# Fitting a minibinder to an acyl-CoA thioesterase

This site on an Oscillospiraceae acyl-CoA thioesterase poses a mixed chemical problem: a binder must cover aromatic side chains, satisfy an exposed strand edge and accommodate charges of both signs.

Target: MKVVHHSNYIRWMEEARVYYLDKWGYNFRDLEESGLVSPVVSVTGRFVTSAEFTDEIIIYIGVSDLKSAKFVMNYRMIRESDGALVFEGESVHCFIREDRSIIRLERDLPGLYNKLKELKEQKDPD

Starting binder: QELDLELPLFQSKDGEPERVRVRISRENGTYVARVIGSDPEDVRVILEPLPPPGTFQLTVFFFKGNAFRVLLFPVELDPPQ

Predicted starting complex, target first:
């Protein structure tokens, strides 16, 4: 038995975010080479039903909010076999330089800002 | 000691599942998992111990059907002694 520990969902949120940022052209290797890091400011989540070993979980991401220096991503985790909602959550992010100064998204990362804005405007992405 | 697993993550064009090969081996006194072979792209694996000794969680991250996905397997291995 059989039920996965709830801490897994937090890791899965991070893995999904990293994957999609890379797919959009903003991988962490390139960001690190440009002198940026992306800390997680906060994470929240709601456990709806339990995932079990051998379940296949689909992770959908979106953008709930976009501000000058912060953005909020949202996550819905769906069991593939029956379409059940397993978990939903949000995480808050920013980018900082090595000297800890905060990046202004539209000014300093305009391509990413526009992508996040596009995702936020898909406010009913079902 | 090494353990090779074949995981049916994808379906081939002939309707048969394509398998991803994962090798679990002991390195520096711990078990690690790696994807072996040349396909498919964008598969990542993590092996973590669970509370009973010799019990592990193998987590597989992959992309299928335009969505990021996660699959978990329980794995039993000899305890490191």
């Amino acid at each position: 038995m059989k039920v996965v520990h709830h801490s897994n969902y937090i890791r899965w949120m991070e893995e999904a975010r990293v994957y999609y940022l890379d797919k959009w052209g903003y991988n962490f290797r390139d960001l690190e080479e440009s002198g940026l890091v992306s800390p997680v400011v906060s994470v929240t989540g709601r456990f709806v039903t339990s995932a079990e070993f051998t379940d296949e979980i689909i992770i959908y991401i979106g953008v709930s909010d976009l501000k000058s220096a912060k953005f909020v991503m949202n996550y819905r985790m769906i069991r593939e076999s029956d379409g059940a909602l397993v978990f939903e959550g949000e995480s808050v992010h920013c980018f900082i330089r090595e000297d800890r100064s905060i990046i202004r998204l539209e000014r300093d990362l305009p391509g990413l800002y526009n992508k996040l804005k596009e995702l936020k405007e898909q406010k009913d992405p079902d | 000691q090494e353990l090779d697993l074949e995981l049916p993550l994808f379906q081939s064009k002939d309707g048969e599942p394509e398998r991803v090969r994962v090798r679990i081996s002991r390195e520096n006194g711990t078990y690690v998992a790696r994807v072996i072979g040349s396909d498919p792209e964008d598969v990542r694996v993590i092996l973590e111990p669970l509370p009973p000794p010799g019990t592990f969680q193998l987590t597989v991250f992959f992309f299928k059907g335009n969505a990021f996905r996660v699959l978990l397997f329980p794995v039993e291995l000899d305890p490191p002694q």

All structures and binding effects here are computed, not measured, and may be mistaken. Each variant is made from and compared with the best design so far. Target residues are labelled as such; all others belong to the binder.

## p.Thr59Asn/p.Lys64Arg/p.Ala67Glu

Thr59 grazes target Trp12, Lys64 forms a salt bridge with target Glu56, and Ala67 makes only marginal contacts. The combination is predicted to weaken binding and is dropped. Arg64 keeps the bridge, while Asn59 and Glu67 hydrogen-bond to target Trp12 and Tyr60, respectively. Packing lost at Phe62 and Val70 may outweigh these gains.

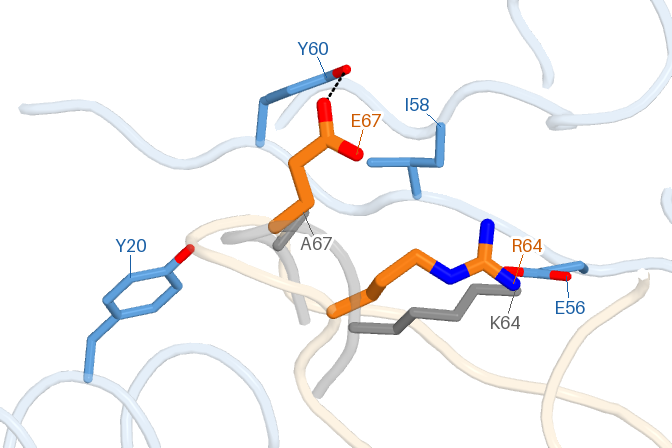
Substitutions p.Lys64Arg/p.Ala67Glu, old side chains gray and new orange, with target Tyr20, Glu56, Ile58 and Tyr60 in blue. In every panel, a dashed line is a polar contact in that particular model; the discussion ignores those that don't recur across predictions.

## p.Phe68Leu/p.Leu71Lys

On binder strand 6, Phe68 lies against target Glu15, Ala16, Tyr19, Tyr20 and Ile59, and Leu71 against target Glu56. Predicted affinity is higher, and both substitutions carry forward. Leu68 covers less but preserves the backbone hydrogen bonds, and Arg44 switches its salt bridge from target Glu15 to Asp22. Lys71 also reaches target Thr54, and its charge plausibly suits that acidic loop.

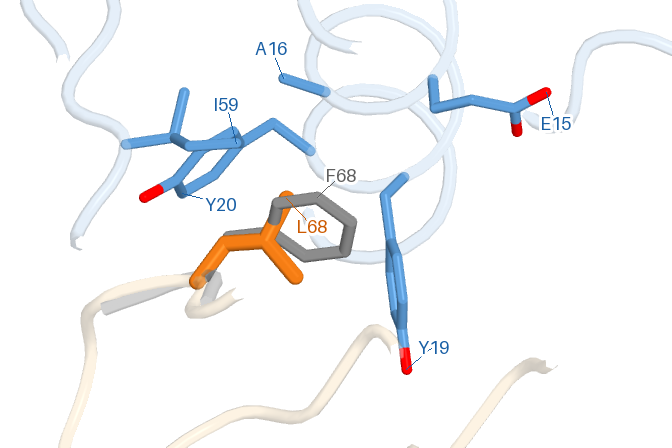
Substitution p.Phe68Leu beside target Ala16, Tyr19 and Tyr20.

## p.Val20Ala/p.Thr59Asn/p.Leu72Ala

Val20 has no lasting target contact, Thr59 skims target Trp12, and Leu72 meets target Val4, Trp12 and Phe53. This set is predicted to boost binding and is kept. Asn59 hydrogen-bonds to target Asn8 and Trp12, while Ala72 retains target Phe53 and the backbone bond to target Thr54. Its smaller size may let neighbors settle closer: Glu48, Leu50 and Gln57 gain packing against target Asn8, His5 and Val4, respectively.

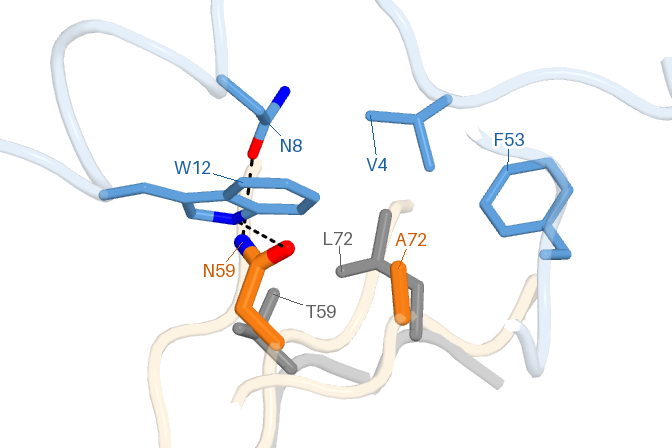
Substitutions p.Thr59Asn/p.Leu72Ala beside target Val4, Asn8, Trp12 and Phe53.

## p.Phe10Leu/p.Phe73Asn

Phe10, on strand 1, brushes target Glu56, and Phe73 rests on target Thr54. The pair is computed to be unfavorable. Leu10 stays peripheral and Asn73 hardly reaches the target, suggesting that the ring at 73 provides useful packing.

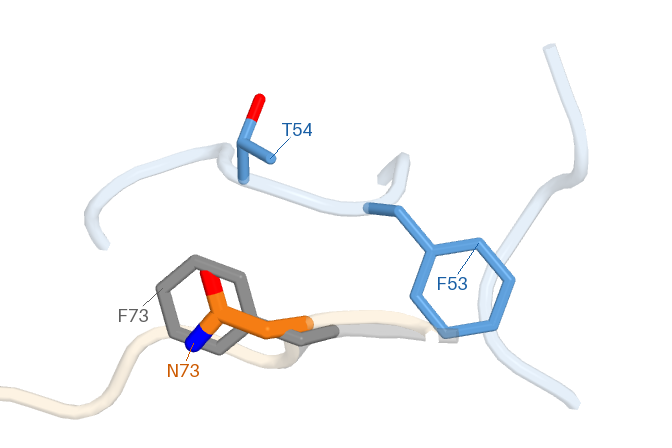
Substitution p.Phe73Asn near target Phe53 and Thr54.

## p.Leu9Val/p.Asn59Asp

Leu9 grazes target Glu56, while Asn59, on strand 5, bonds to target Asn8 and Trp12. Predicted affinity is much lower. Val9 makes no steady contact, Asp59 keeps only target Trp12, and the binder shifts, breaking Arg44's salt bridge. Replacing an amide with a charged group that cannot donate hydrogen bonds is a likely cause.

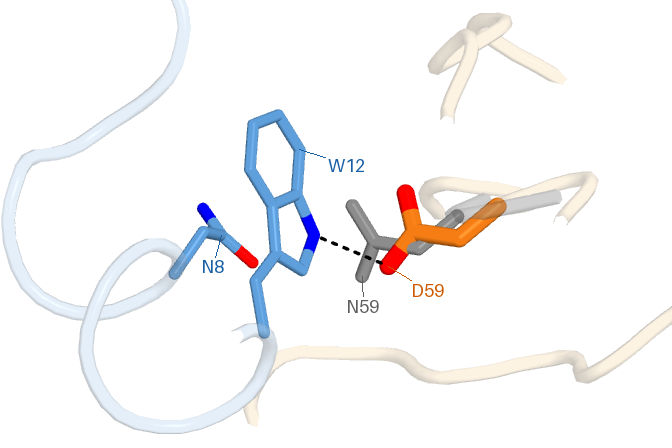
Substitution p.Asn59Asp near target Asn8 and Trp12.

## p.Gln57Leu/p.Phe61Ala/p.Phe73Trp

Gln57 bonds to the backbone of target His5, Phe61 spans target Trp12, Glu15 and Tyr19, and Phe73 touches target Thr54. These substitutions are predicted to diminish binding greatly. Trp73 keeps its partner, but Leu57 cannot make the hydrogen bond and Ala61 reaches only target Tyr19. Either loss could be costly.

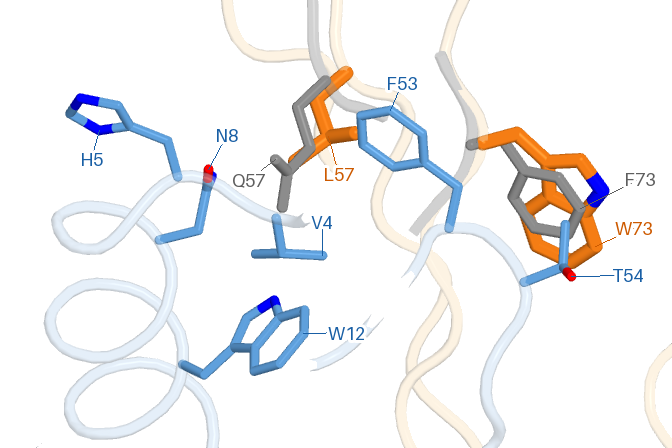
Substitutions p.Gln57Leu/p.Phe73Trp with target His5, Asn8, Phe53 and Thr54.

## p.Leu50Ile/p.Phe62Tyr

Loop residue Leu50 contacts target His5, and Phe62 leans on target Glu56. The pair is predicted to strengthen binding and joins the best design so far. Ile50 preserves its contact, while Tyr62 adds a hydrogen bond to target Glu56. That hydroxyl-carboxylate pairing may explain the gain, although neither substitution is tested alone.

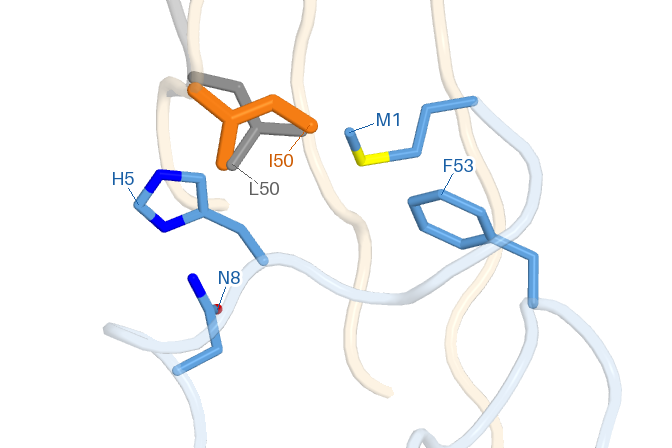
Substitution p.Leu50Ile near target His5, Asn8 and Phe53.

## p.Pro51His/p.Ala67Lys

Pro51 sits against target His5, while Ala67 skims target Tyr20, Ile58 and Tyr60. The change is predicted to be harmful. Lys67 gains packing with target Ile58 and Tyr60, but positions 50 and 51 both lose target His5, perhaps because the loop needs proline's rigidity.

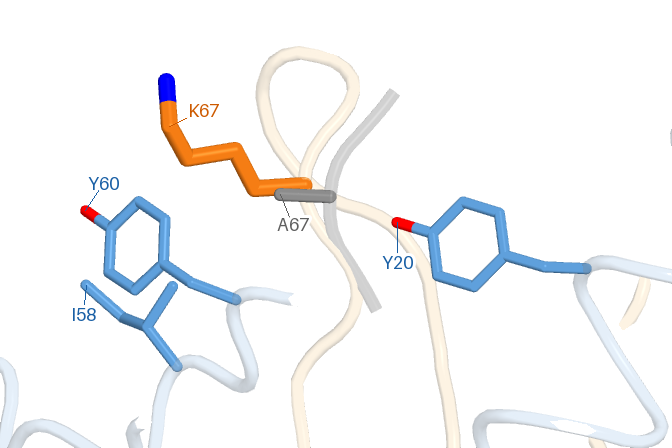
Substitution p.Ala67Lys beside target Tyr20, Ile58 and Tyr60.

## p.Ala72Met/p.Phe73Ser

Ala72 touches target Phe53 and bonds to the backbone of target Thr54, the residue Phe73 rests on. This variant is computed to be highly unfavorable. Met72 reaches target Val4 and Trp12 but loses the backbone bond, and Ser73 disengages. Extra bulk at 72 may pry the strand away.

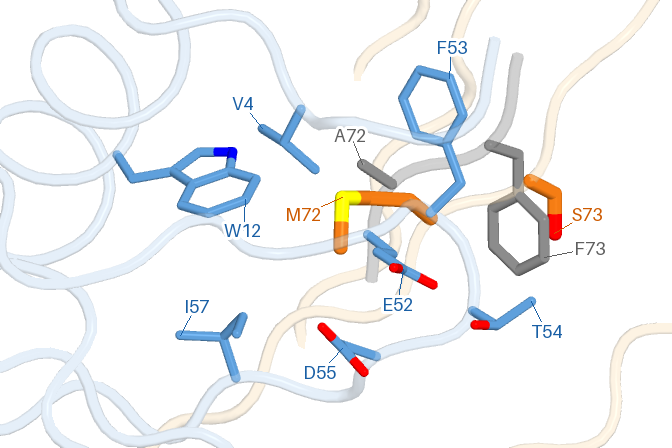
Substitutions p.Ala72Met/p.Phe73Ser with target Val4, Trp12, Phe53 and Thr54.

## p.Glu48Arg/p.Asn66His

Glu48, on strand 4, forms a salt bridge with target Arg11, and Asn66 grazes target Tyr20. Predicted affinity is about the same, and the pair is not adopted. His66 remains marginal. Arg48 brings a like charge near target Arg11 but hydrogen-bonds to target Asn8, which may compensate.

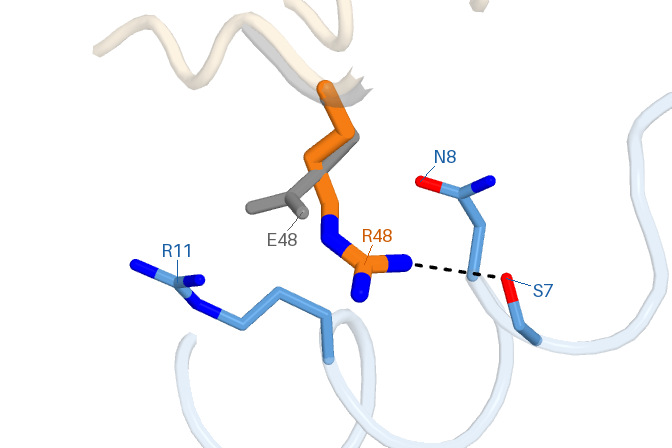
Substitution p.Glu48Arg near target Ser7, Asn8 and Arg11.

## p.Ile50His/p.Lys64Tyr

Ile50 contacts target His5, and Lys64 pairs with target Glu56. Replacing them is predicted to weaken binding. His50 makes only glancing contacts and Tyr64 none that persist, so the lost packing and salt bridge may both contribute.

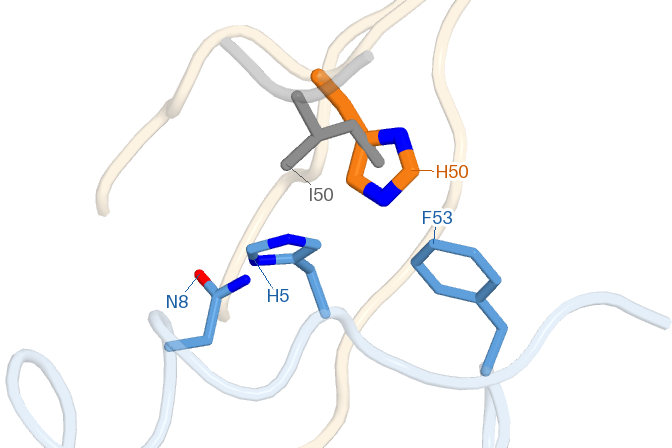
Substitution p.Ile50His beside target His5, Asn8 and Phe53.

## p.Leu68Phe/p.Ala72Gly

Leu68 nestles among target Ala16, Tyr19 and Tyr20, and Ala72 meets target Phe53. Predicted affinity is far lower. Phe68 covers more surface but loses its backbone bond to target Tyr20, and Arg44's salt bridge breaks. Gly72 gives up target Phe53, and its flexibility may loosen the strand.

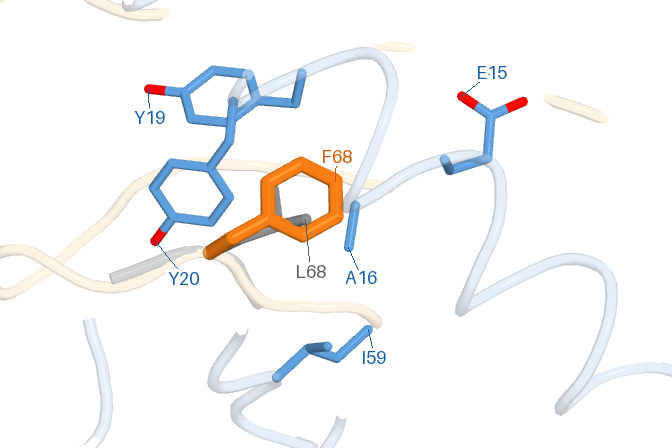
Substitution p.Leu68Phe with target Glu15, Tyr19, Tyr20 and Ile59.

## p.Lys71His/p.Ala72Leu

Lys71 lies along target Thr54, Asp55 and Glu56, with Ala72 against target Phe53. The pair is predicted to be very harmful. His71 bonds to the backbone of target Thr54 and Leu72 reaches target Trp12, yet Glu48, Ile50 and Gln57 lose their packing with target Asn8, His5 and Val4. Those contacts arrived alongside Ala72, suggesting that leucine holds this region away.

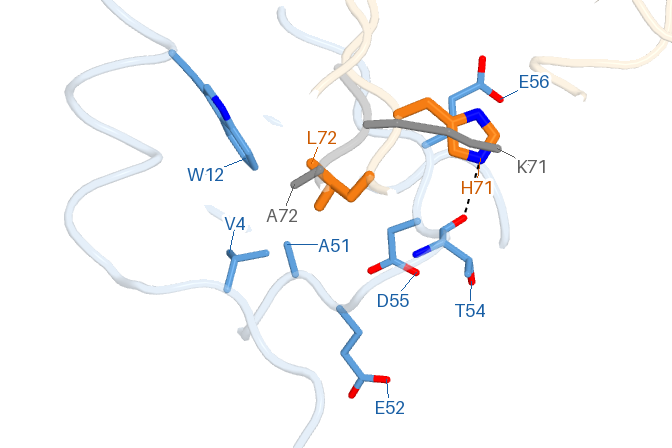
Substitutions p.Lys71His/p.Ala72Leu near target Trp12, Thr54, Asp55 and Glu56.

## p.Gln11Lys/p.Leu68Phe

Gln11 has no stable target partner, and Leu68 contacts target Ala16, Tyr19 and Tyr20. This variant is predicted to be harmless, with no clear gain, and is not kept. Lys11 stays unengaged, while Phe68 adds packing with target Glu15 and Ile59, possibly offset by Arg44 and Phe61 losing target Tyr19. This points toward glycine as the main liability in p.Leu68Phe/p.Ala72Gly.

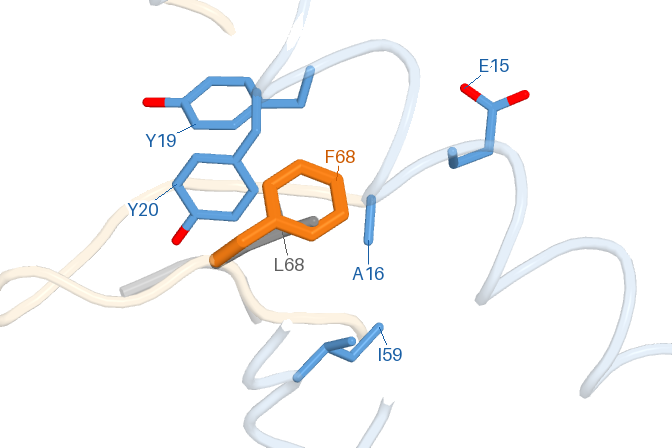
Substitution p.Leu68Phe among target Glu15, Ala16, Tyr19, Tyr20 and Ile59.

## p.Ala72Leu/p.Pro74Tyr

Ala72 and Pro74 both touch target Phe53. Enlarging them is predicted to diminish binding sharply. Leu72 gains target Trp12, but Tyr74 finds no steady partner and contacts with target His5 are lost. Crowding at 72 may compound the missing proline contact.

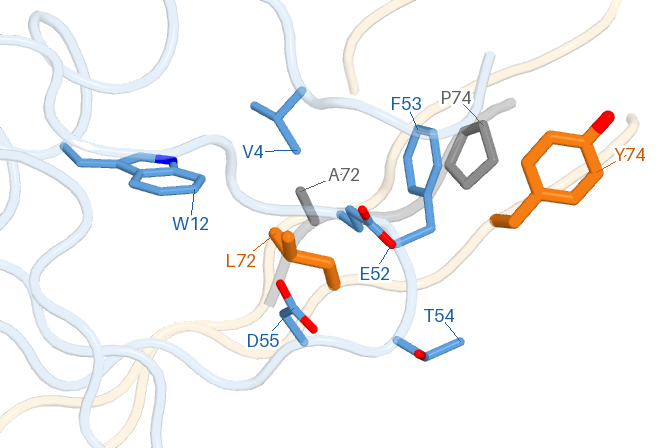
Substitutions p.Ala72Leu/p.Pro74Tyr beside target Trp12, Phe53 and Thr54.

## p.Tyr62Ile/p.Lys71Leu/p.Ala72Leu

Tyr62 hydrogen-bonds to target Glu56, Lys71 lines the same loop, and Ala72 contacts target Phe53. The trio is computed to be strongly unfavorable. Ile62 loses contact, Leu71 keeps only target Glu56, and Leu72 again reaches target Trp12 as neighboring packing disappears. Lost polar contacts and crowding probably add up.

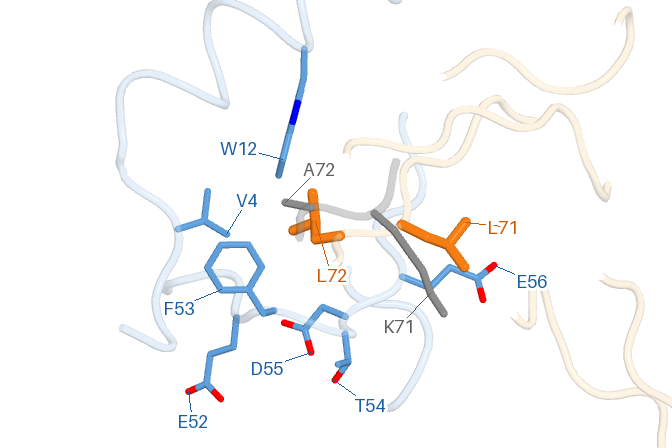
Substitutions p.Lys71Leu/p.Ala72Leu with target Trp12, Phe53, Thr54 and Glu56.

## p.Ile46Met/p.Ala72Ser

Ile46, on strand 4, rests against target Glu15, and Ala72 against target Phe53. Predicted affinity is much lower. Ser72 keeps alanine's contacts, whereas Met46 disengages and Arg44 loses target Tyr19 and Asp22. Either a disturbed strand 4 or a poorly accommodated hydroxyl could be responsible; the contacts do not settle which.

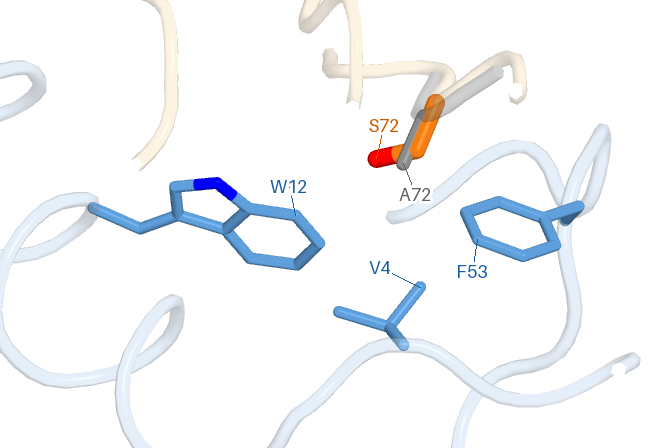
Substitution p.Ala72Ser near target Val4, Trp12 and Phe53.

## p.Lys64Leu/p.Arg69Glu

Lys64 and Arg69 both form salt bridges with target Glu56, and Arg69 also pairs with target Glu80. The substitutions are predicted to weaken binding. Leu64 loses contact, Glu69 puts negative charge beside target Glu56, and Tyr62 lets go of that residue. This acidic patch appears to prefer positive partners.

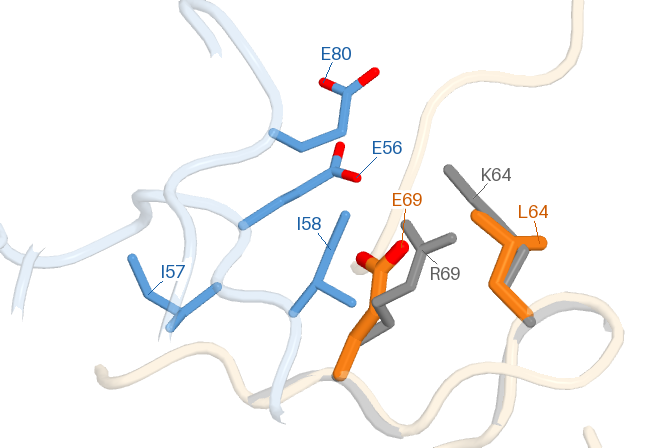
Substitutions p.Lys64Leu/p.Arg69Glu beside target Glu56, Ile58 and Glu80.

## What the predictions favor

The best design overall carries p.Val20Ala/p.Leu50Ile/p.Thr59Asn/p.Phe62Tyr/p.Phe68Leu/p.Leu71Lys/p.Leu72Ala. Its predicted affinity is far higher than the starting binder's, and its interface is modelled with confidence.

Final binder: QELDLELPLFQSKDGEPERARVRISRENGTYVARVIGSDPEDVRVILEPIPPPGTFQLNVFYFKGNALRVKAFPVELDPPQ

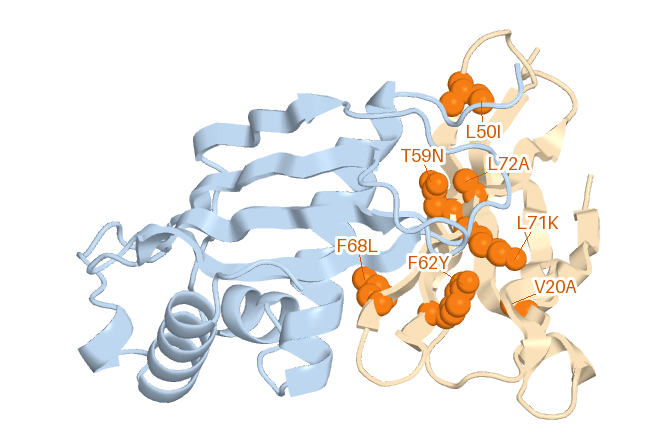
The final complex, target pale blue and binder pale orange, with side chains that differ from the start as orange spheres.

The predictions favor a binder strand whose backbone at 68, 70 and 72 pairs with target Ile59, Ile57 and Thr54. Hydrophobic side chains cover the target helix around Trp12, Tyr19 and Tyr20: the binder supplies Phe61, Phe63, Val70 and either leucine or phenylalanine at 68. Ile50 and Pro51 cover target His5, while Phe73 and Pro74 rest on target Thr54 and Phe53.

Among polar groups, the models prefer neutral amides at 57 and 59, Arg44 opposite target Asp22, and Tyr62 plus positive residues at 64, 69 and 71 around target Glu56. The salt bridge from Glu48 looks negotiable.

Because substitutions always come in groups, individual preferences remain inferences. The most consistent is alanine at 72, since every variant replacing it has much lower predicted affinity. The predictions also argue against acids at 59 or 69, stripping the rings from 61 or 73, and adding bulk that gains one contact while displacing its neighbors.